# Designing a minibinder for ribosomal RNA small subunit methyltransferase B

The target is ribosomal RNA small subunit methyltransferase B from Enterobacterales.

Target sequence: MKNNYNLRSIAAQTIGQVLDQGQSLSTLLPALNNKISDKDRALLQELCFGTLRVLPQLEWCIQQLMAKPMVGKQRTLHYLLMVGMYQLLYTRIPAHAAWRKRSMARWR

Starting binder sequence: MDKFEEQTLKTLIKLFKYLLKNLKKKIKKNAKKGTPKAKGLNIILKFIKIKIERFIRELEEEE

Predicted complex (target, then binder):
Amino acid sequence: MKNNYNLRSIAAQTIGQVLDQGQSLSTLLPALNNKISDKDRALLQELCFGTLRVLPQLEWCIQQLMAKPMVGKQRTLHYLLMVGMYQLLYTRIPAHAAWRKRSMARWR
Amino acid sequence: MDKFEEQTLKTLIKLFKYLLKNLKKKIKKNAKKGTPKAKGLNIILKFIKIKIERFIRELEEEE
Repeated sequence: MKNNYNLRSIAAQTIGQVLDQGQSLSTLLPALNNKISDKDRALLQELCFGTLRVLPQLEWCIQQLMAKPMVGKQRTLHYLLMVGMYQLLYTRIPAHAAWRKRSMARWR
Repeated sequence: MDKFEEQTLKTLIKLFKYLLKNLKKKIKKNAKKGTPKAKGLNIILKFIKIKIERFIRELEEEE
């Protein structure tokens, strides 16, 4: 089984449950671990926790680039976009330093 | 690949191509303003543009 699912889609749905339904990652992720291979488990956790950890930065980026927000029926697409933005900006990119001045410094 | 997985990949590619189109428009608008704030934002946006272009290529290779 394990490799027939789209991990980014699962992450987007999980993030939507946290943000829209008030659920916690500590509840949602263990329930998914039995459905996902061990090697993909770490990536799913990285996508979910990482996206939520830098959520204001991702929302700022999307706000700069979208004519209007994705709402209603498009909320899952919005979260899929956020997961993709996280992956391209934070999992392979050293440019994170330019953004940390505003949001990631402990008290800066 | 089942239809859901293929649809998700195609959707992600379309979203980032749409984002790239809007990013290019924003860069041009900021360049016309010419203010220090607009120039500073464009430095960040041009960096994001390069990353999005690479990401789209990677997604298309995943199929």

All structures here are computed, so every effect on binding is a prediction rather than a measurement.

## The binder's two helices and the target's hydrophobic face

Only mutants expected to improve binding are worth the budget. Does L19Y with F47Y qualify?

It doesn't; predicted binding falls below that of the starting design, which remains the baseline. In the binder's first helix, L19 rests against target L65 and M66, while F47 in the second helix meets target I93. The mutant cannot be placed reliably, so its contacts are unknown. Tyrosine may be too bulky or polar for one of these greasy spots.

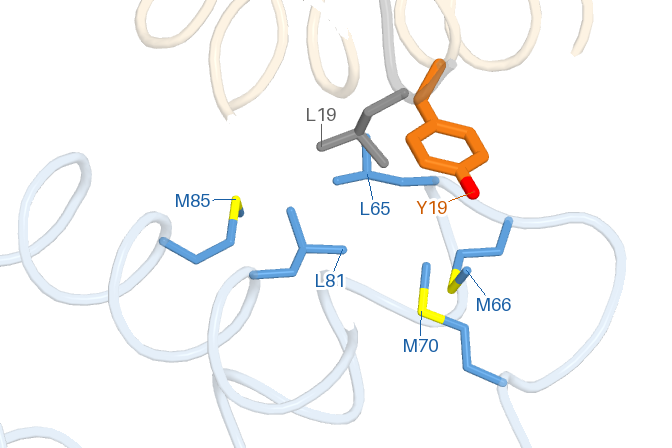
L19Y near target L65, M66 and L81, with the old side chain in gray, the new one in orange and target residues in blue. Each close-up shows one of several predicted models, with close polar atoms joined by dashes; the description keeps to bonds found in a majority of the models.

Does F4W make the binder–target association less stable?

No, predicted stability is about the same, and the baseline stays. Binder F4, early in the first helix, only grazes target S9 and Q13. The larger tryptophan settles against S9, but binder F47 leaves target I93 and binder E58 loses its salt bridge to target R92. The gain and the losses may cancel.

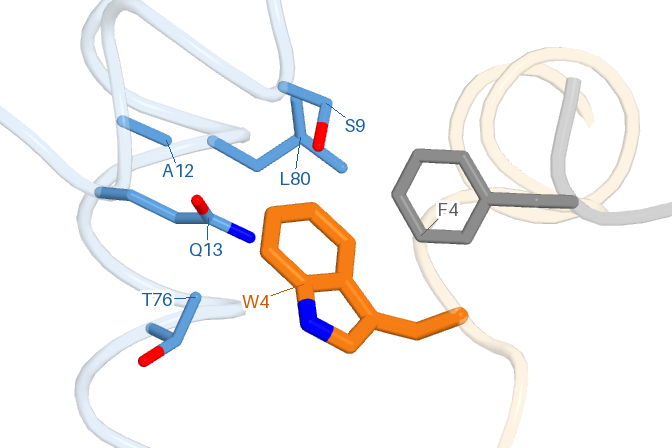
F4W near target S9, Q13 and L80, with the old binder laid onto the new pose.

Could K51L with F55M cost the binder some of its grip?

Yes, the modeled grip loosens greatly, and both mutations are dropped. On the baseline's second helix, K51 lies along target L88 and I93, and F55 covers target G84, Q87 and L88. No dependable pose emerges for the mutant. Flexible methionine may be a poor substitute for a flat ring, though its effect cannot be separated from the loss of lysine.

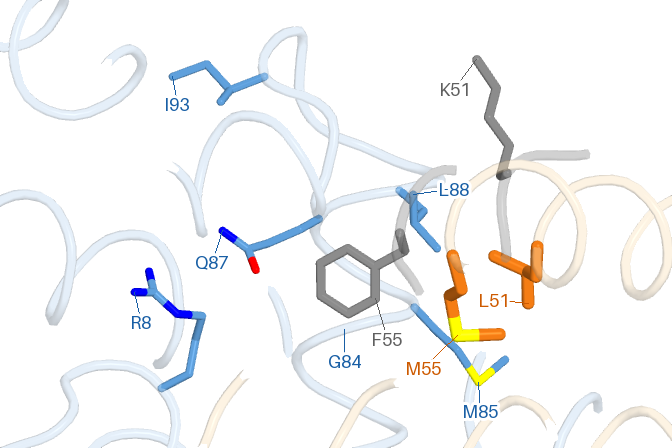
K51L and F55M beside target G84, Q87, L88 and I93.

If only better binders earn a place, does the mutant with L12V, N22Q, K26Q and L59E earn one?

It doesn't; computed binding goes down. In the baseline, L12 contacts target L80 and N22 hydrogen-bonds to the backbone of target L65, while K26 and L59 skim target Q64 and R8, respectively. The mutant's placement is uncertain. Shortening residue 12 or lengthening residue 22 could spoil a fit, but no single mutation can be blamed.

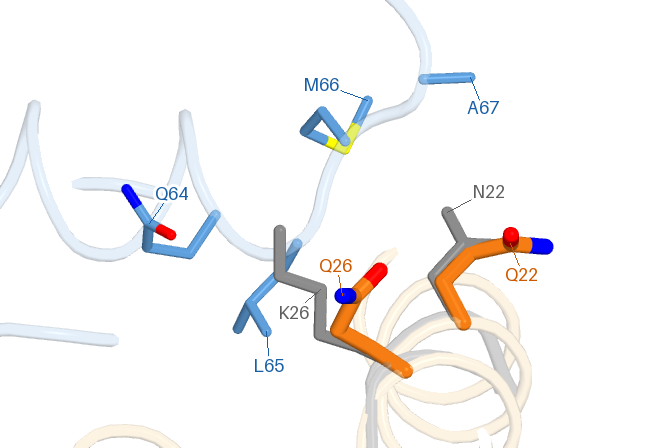
N22Q and K26Q near target Q64, L65 and M66, with the mutant laid onto the baseline's pose.

Is the association less stable with F16A?

Yes, it is predicted to be far less stable, so F16 stays. This ring reaches from the binder's first helix to target L81, G84, M85 and L88. Glycine has no side chain, so G84 plausibly leaves a hollow in the target helix that phenylalanine fills and alanine cannot. The mutant has no trustworthy pose, consistent with the loss of an anchor.

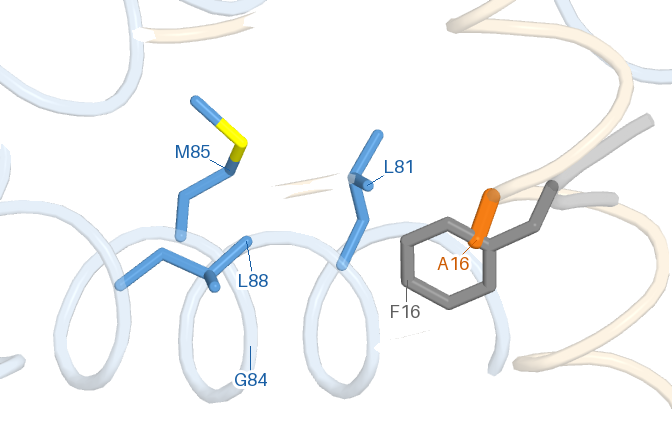
F16A against target L81, G84, M85 and L88.

## In and around the second helix

Could E53Q weaken the binder's hold on the target?

No, the predicted hold tightens, and this mutant becomes the baseline. Neither glutamate nor glutamine at this second-helix position makes lasting contact with the target. Elsewhere, binder E5 and F47 stop leaning on target Y5 and I93, respectively. The mutation removes a negative charge, but the contacts do not explain the gain.

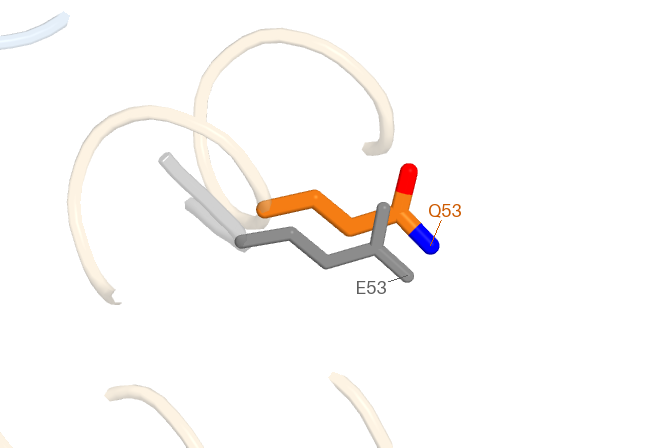
E53Q, with no target residue close enough to be drawn.

Does L19A with F55L merit a budget reserved for improved binding?

It doesn't; expected binding drops sharply. Binder L19 spans target L65, M66 and L81, whereas alanine reaches only L65. Leucine at 55 keeps target L88 but gives up G84 and Q87. The binder shifts, bringing its K26 and L45 to target Q64 while its F16 and I52 leave target L88 and its E62 loses a salt bridge to target R8. The smaller side chains together seem to underfill the interface.

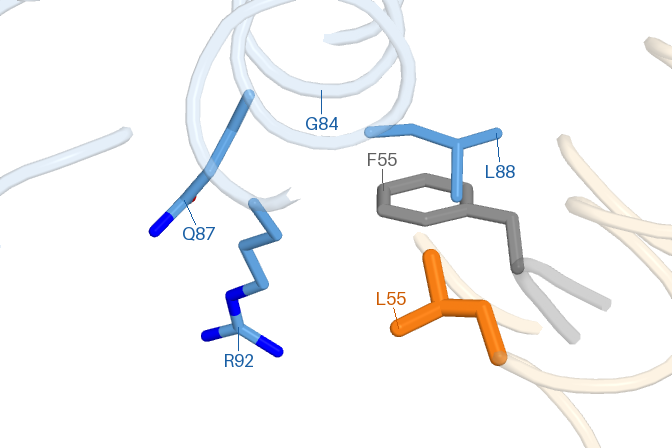
F55L near target G84, Q87, L88 and R92.

Do L41V and I52F destabilize the association?

Yes, the modeled association is much less stable, and neither is kept. Binder L41 meets target W60, a contact that the shorter valine loses. Binder I52 touches target L88, and phenylalanine extends this to L65 and M85, while binder L15 gains target L77. Added contacts evidently need not help: the loss at W60, crowding by the new ring, or both may outweigh them.

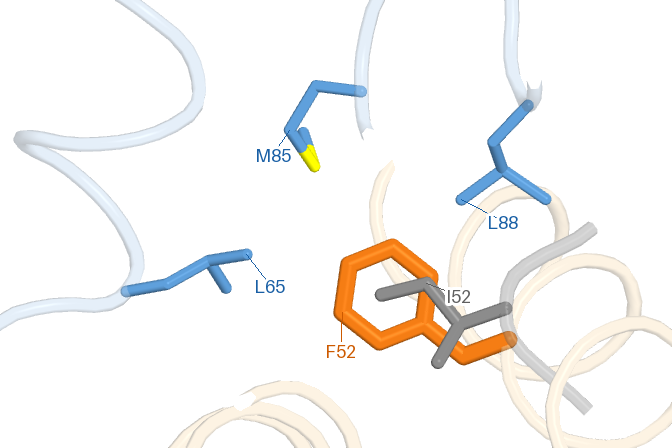
I52F among target L65, M85 and L88.

## Around target R8 and L88

Could L9A cost the binder some grip?

Yes, the computed grip loosens, so the baseline stands. Binder L9, in the first helix, only brushes target R8, and alanine makes no persistent contact. Binder F4 gains target T76 and L80, while binder E5 stops resting against target N6. Such a light contact hardly explains the result, although a larger side chain here may help seat the helix.

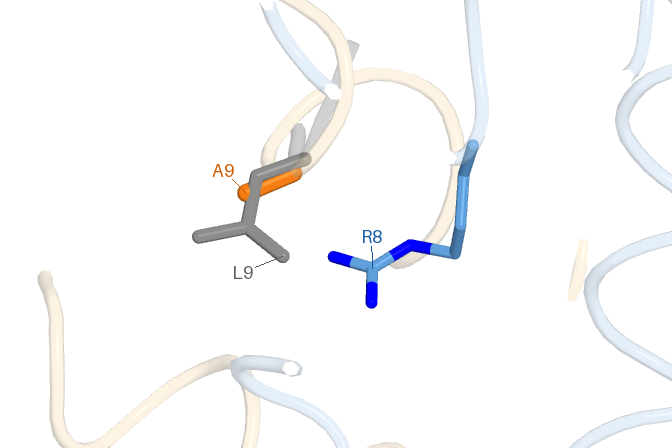
L9A beside target R8.

With funds only for stronger binders, does E62A make the cut?

It doesn't; predicted binding declines. E62, at the end of the binder's second helix, forms a salt bridge with target R8. Alanine touches target H96 instead, and binder E5 again slips off target N6. The likely lesson is that a small nonpolar contact does not replace a negative charge beside this arginine.

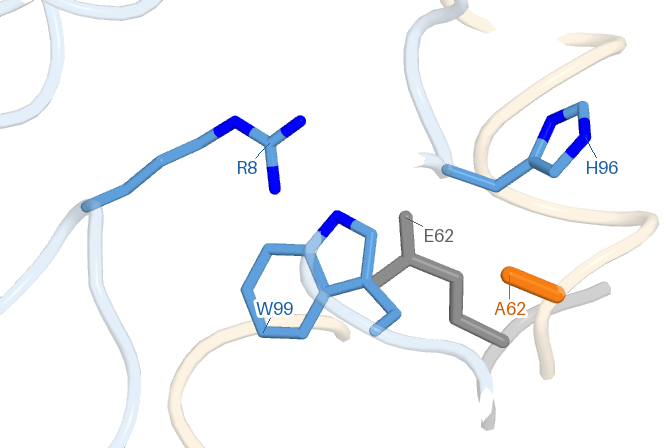
E62A with target R8, H96 and W99.

Does K51R with R54L make the association less stable?

No, it is predicted to become more stable, and both mutations join E53Q in the baseline. Binder K51 lies against target L88. Arginine keeps that contact, hydrogen-bonds to the L88 backbone and reaches target I93, while binder L15 picks up target L77. Position 54 has no steady partner before or after. Arginine's long reach and hydrogen-bonding tip offer a plausible explanation, but R54L may also contribute.

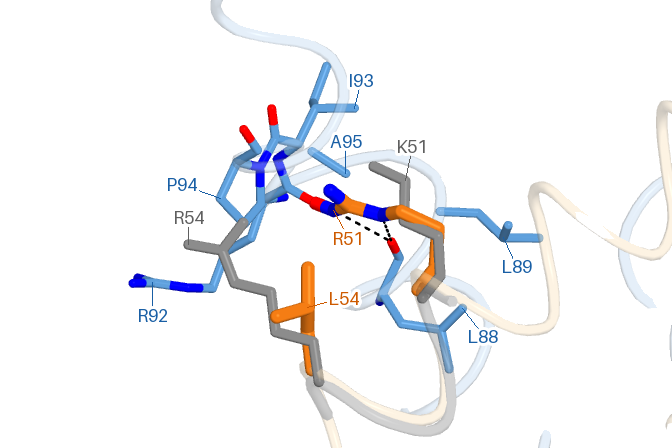
K51R and R54L near target L88, R92 and I93.

Could T8K with L12E loosen the binder's grip?

Yes, the modeled grip loosens severely, and the pair is discarded. In the first helix, T8 sits against target N6 and L80, whereas lysine merely skims target S9 and Q13. Glutamate at 12 retains leucine's contact with target L80 and adds a salt bridge to target R8. Binder E5 gains target Y5, and binder L15 loses target L77. The new salt bridge apparently cannot repay the cost of placing charges beside a hydrophobic surface.

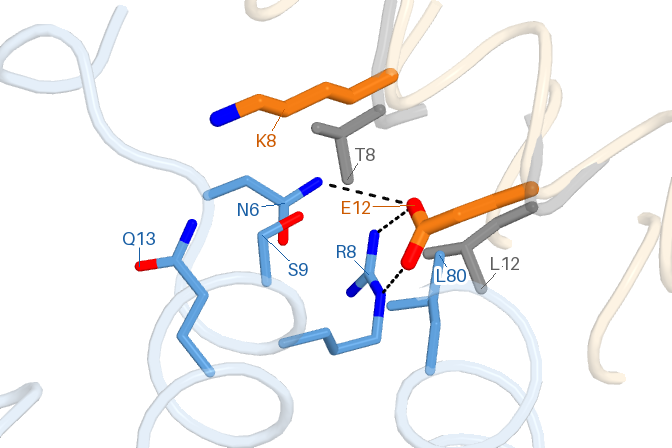
T8K and L12E near target N6, R8, S9 and L80.

Does the combination of L9V, Y18F, I50E and F55Y qualify as an improvement worth paying for?

It qualifies; computed binding goes up, and all four mutations enter the baseline. Tyrosine at 55 preserves the ring's contacts with target G84, Q87 and L88 and adds hydrogen bonds to target R8 and Q87. Binder V9 is marginal, as L9 was, F18 touches target M66 more lightly than Y18 did, and position 50 still has no lasting partner. A hydroxyl at the polar edge of a greasy patch is an attractive explanation, though F55Y is not tested alone.

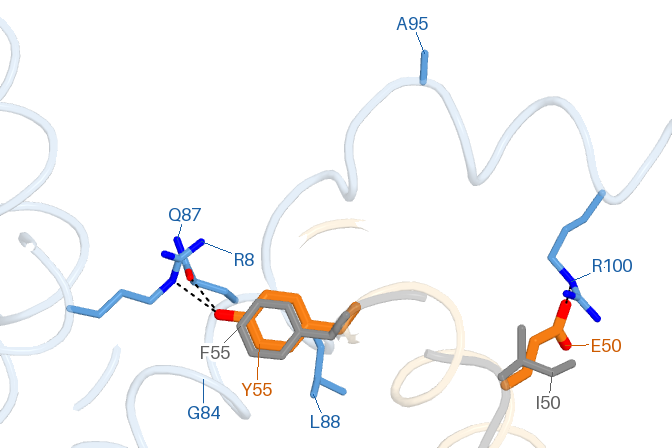
F55Y and I50E with target R8, G84, Q87, L88 and R100.

Is the complex less stable with E5I, F16M, R51A and E58R?

Yes, its predicted stability falls, and none is retained. Isoleucine at 5 stays against target Y5 but lacks E5's hydrogen bond to the target N6 backbone. Methionine at 16 keeps target G84 and L88 but loses L81 and M85. Alanine at 51 forfeits hydrogen bonds to the backbone of target L88 and T91. Residue 58, formerly against target P94, now puts a positive charge near target R8 and R92. Any of these could hurt, despite new contacts from binder L12, L15 and F18.

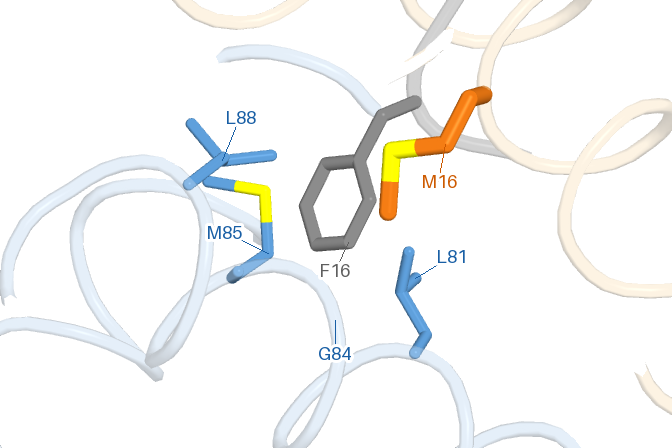
F16M against target L81, G84, M85 and L88.

## The first helix and the edges of the interface

Could T8K with F47Y cost the binder some of its hold?

Yes, the expected hold is far weaker, and the baseline is unchanged. Binder T8 nestles among target N6, S9 and L80, but lysine only grazes N6. Binder F47 has a faint contact with target L89, while tyrosine reaches target A97, R100 and M104. Binder F18 and I44 also gain target M66 and W107, respectively. Suspicion falls on the lost fit at position 8, though this pair cannot establish that.

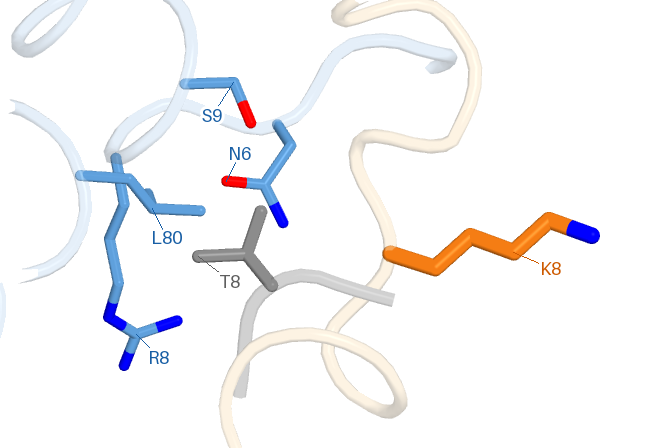
T8K near target N6, R8, S9 and L80.

On a budget that covers only gains in binding, does D2T qualify?

It doesn't; predicted binding is essentially flat. In the binder's opening loop, D2 brushes target Q13, and threonine lies against target N4 instead. Binder I44 and F47 gain target W107 and W99, respectively. These peripheral contacts appear to count for little.

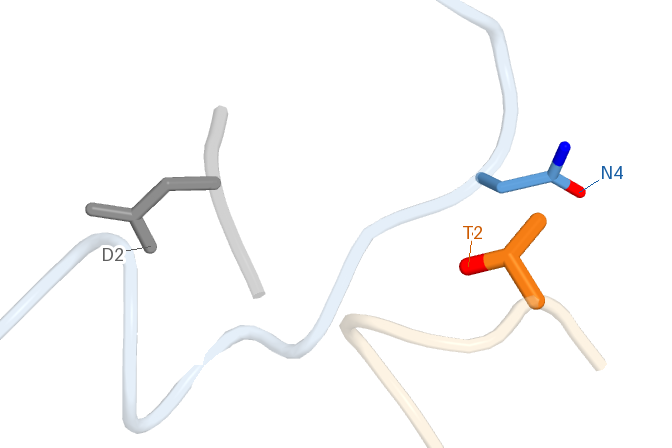
D2T beside target N4, with the old binder laid onto the new pose.

Does T8K alone make the association less stable?

Yes, the computed association is far less stable, so T8 stays. Threonine's close fit with target N6, S9 and L80 gives way to glancing contacts with S9 and L80. The site probably suits a compact, uncharged side chain, and nearby target R8 may repel lysine. T8K could therefore account for much of the loss in both earlier mutants that carry it, without showing that L12E or F47Y is harmless.

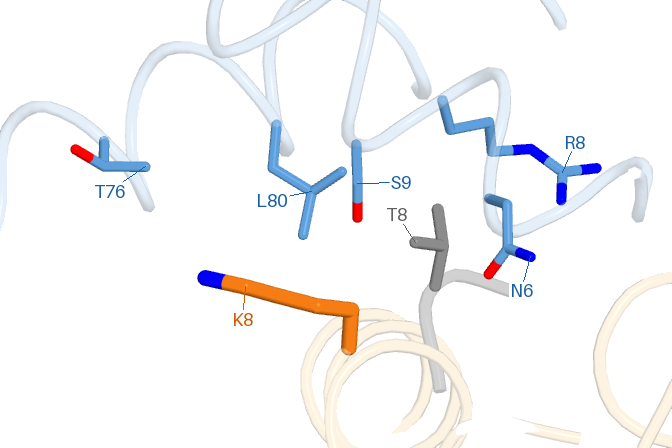
T8K among target N6, R8, S9, T76 and L80.

Could E5D, L15R, N22A and E61K together loosen the grip?

Yes, the predicted grip weakens greatly, and the set is rejected. In the baseline, E5 and N22 hydrogen-bond to the target backbone at N6 and L65, L15 meets target L77, and E61 has no regular partner. The mutant has no reliable placement. Shorter side chains may break those hydrogen bonds, and arginine may sit badly against a leucine, but the causes cannot be separated.

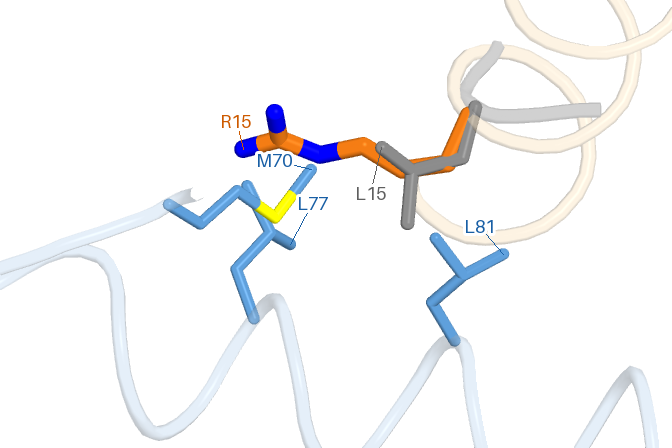
L15R near target M70, L77 and L81, with the mutant laid onto the baseline's pose.

Is the mutant with M1G, L23F, R51L and E58Q worth funding as a better binder?

It isn't; modeled binding falls steeply. In the baseline, M1 makes no sustained contact, L23 meets target L65, R51 hydrogen-bonds to the backbone of target L88 and T91, and E58 rests on target P94. The new pose is too uncertain to read. Leucine's side chain cannot supply arginine's hydrogen bonds, and phenylalanine might crowd target L65, though neither cause is isolated.

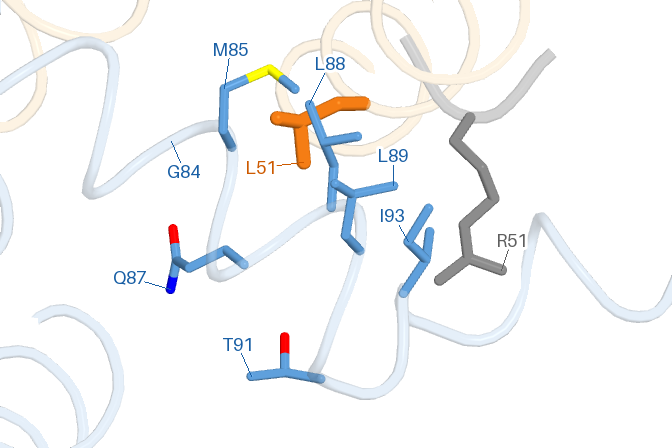
R51L near target L88, T91 and I93, with the mutant laid onto the baseline's pose.

## The whole interface

The best design carries L9V, Y18F, I50E, K51R, E53Q, R54L and F55Y. It is predicted to bind far better than the start, with a confidently modeled interface.

Final binder sequence: MDKFEEQTVKTLIKLFKFLLKNLKKKIKKNAKKGTPKAKGLNIILKFIKERIQLYIRELEEEE

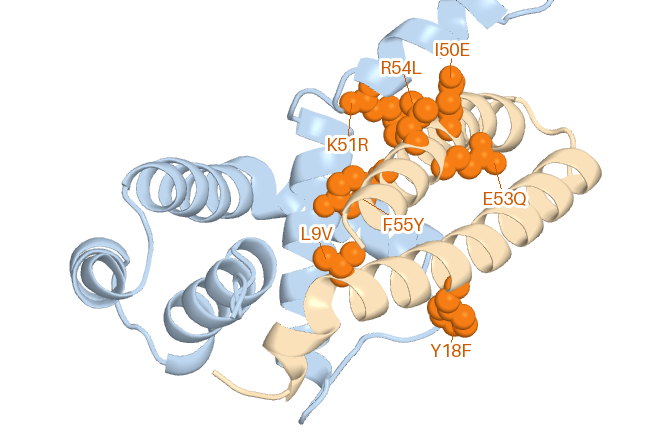
The final complex, with the target in pale blue, the binder in pale orange and side chains that differ from the start as orange spheres.

The predictions favor a hydrophobic center built on an aromatic F16, which covers target L81, G84, M85 and L88. Around it, binder L12, L15, L19, L23, L41 and I52 supply medium-sized aliphatic side chains, and compact T8 fits beside target N6, S9 and L80.

At the rim, they favor an acidic residue at binder position 62 for target R8, and designs with hydrogen bonds from binder Y55 to target R8 and Q87 and from binder E5, N22 and R51 to the target backbone. Single mutations support binder T8, F16, E62, a side chain larger than alanine at 9 and, for unexplained reasons, Q53. The other preferences are inferred from combined mutations.

The predictions argue against lysine at binder position 8, and against designs that shrink 16, 19 or 55, put leucine or alanine at 51, or bring charges onto the hydrophobic face. Extra contacts elsewhere do not make up for disturbing these positions.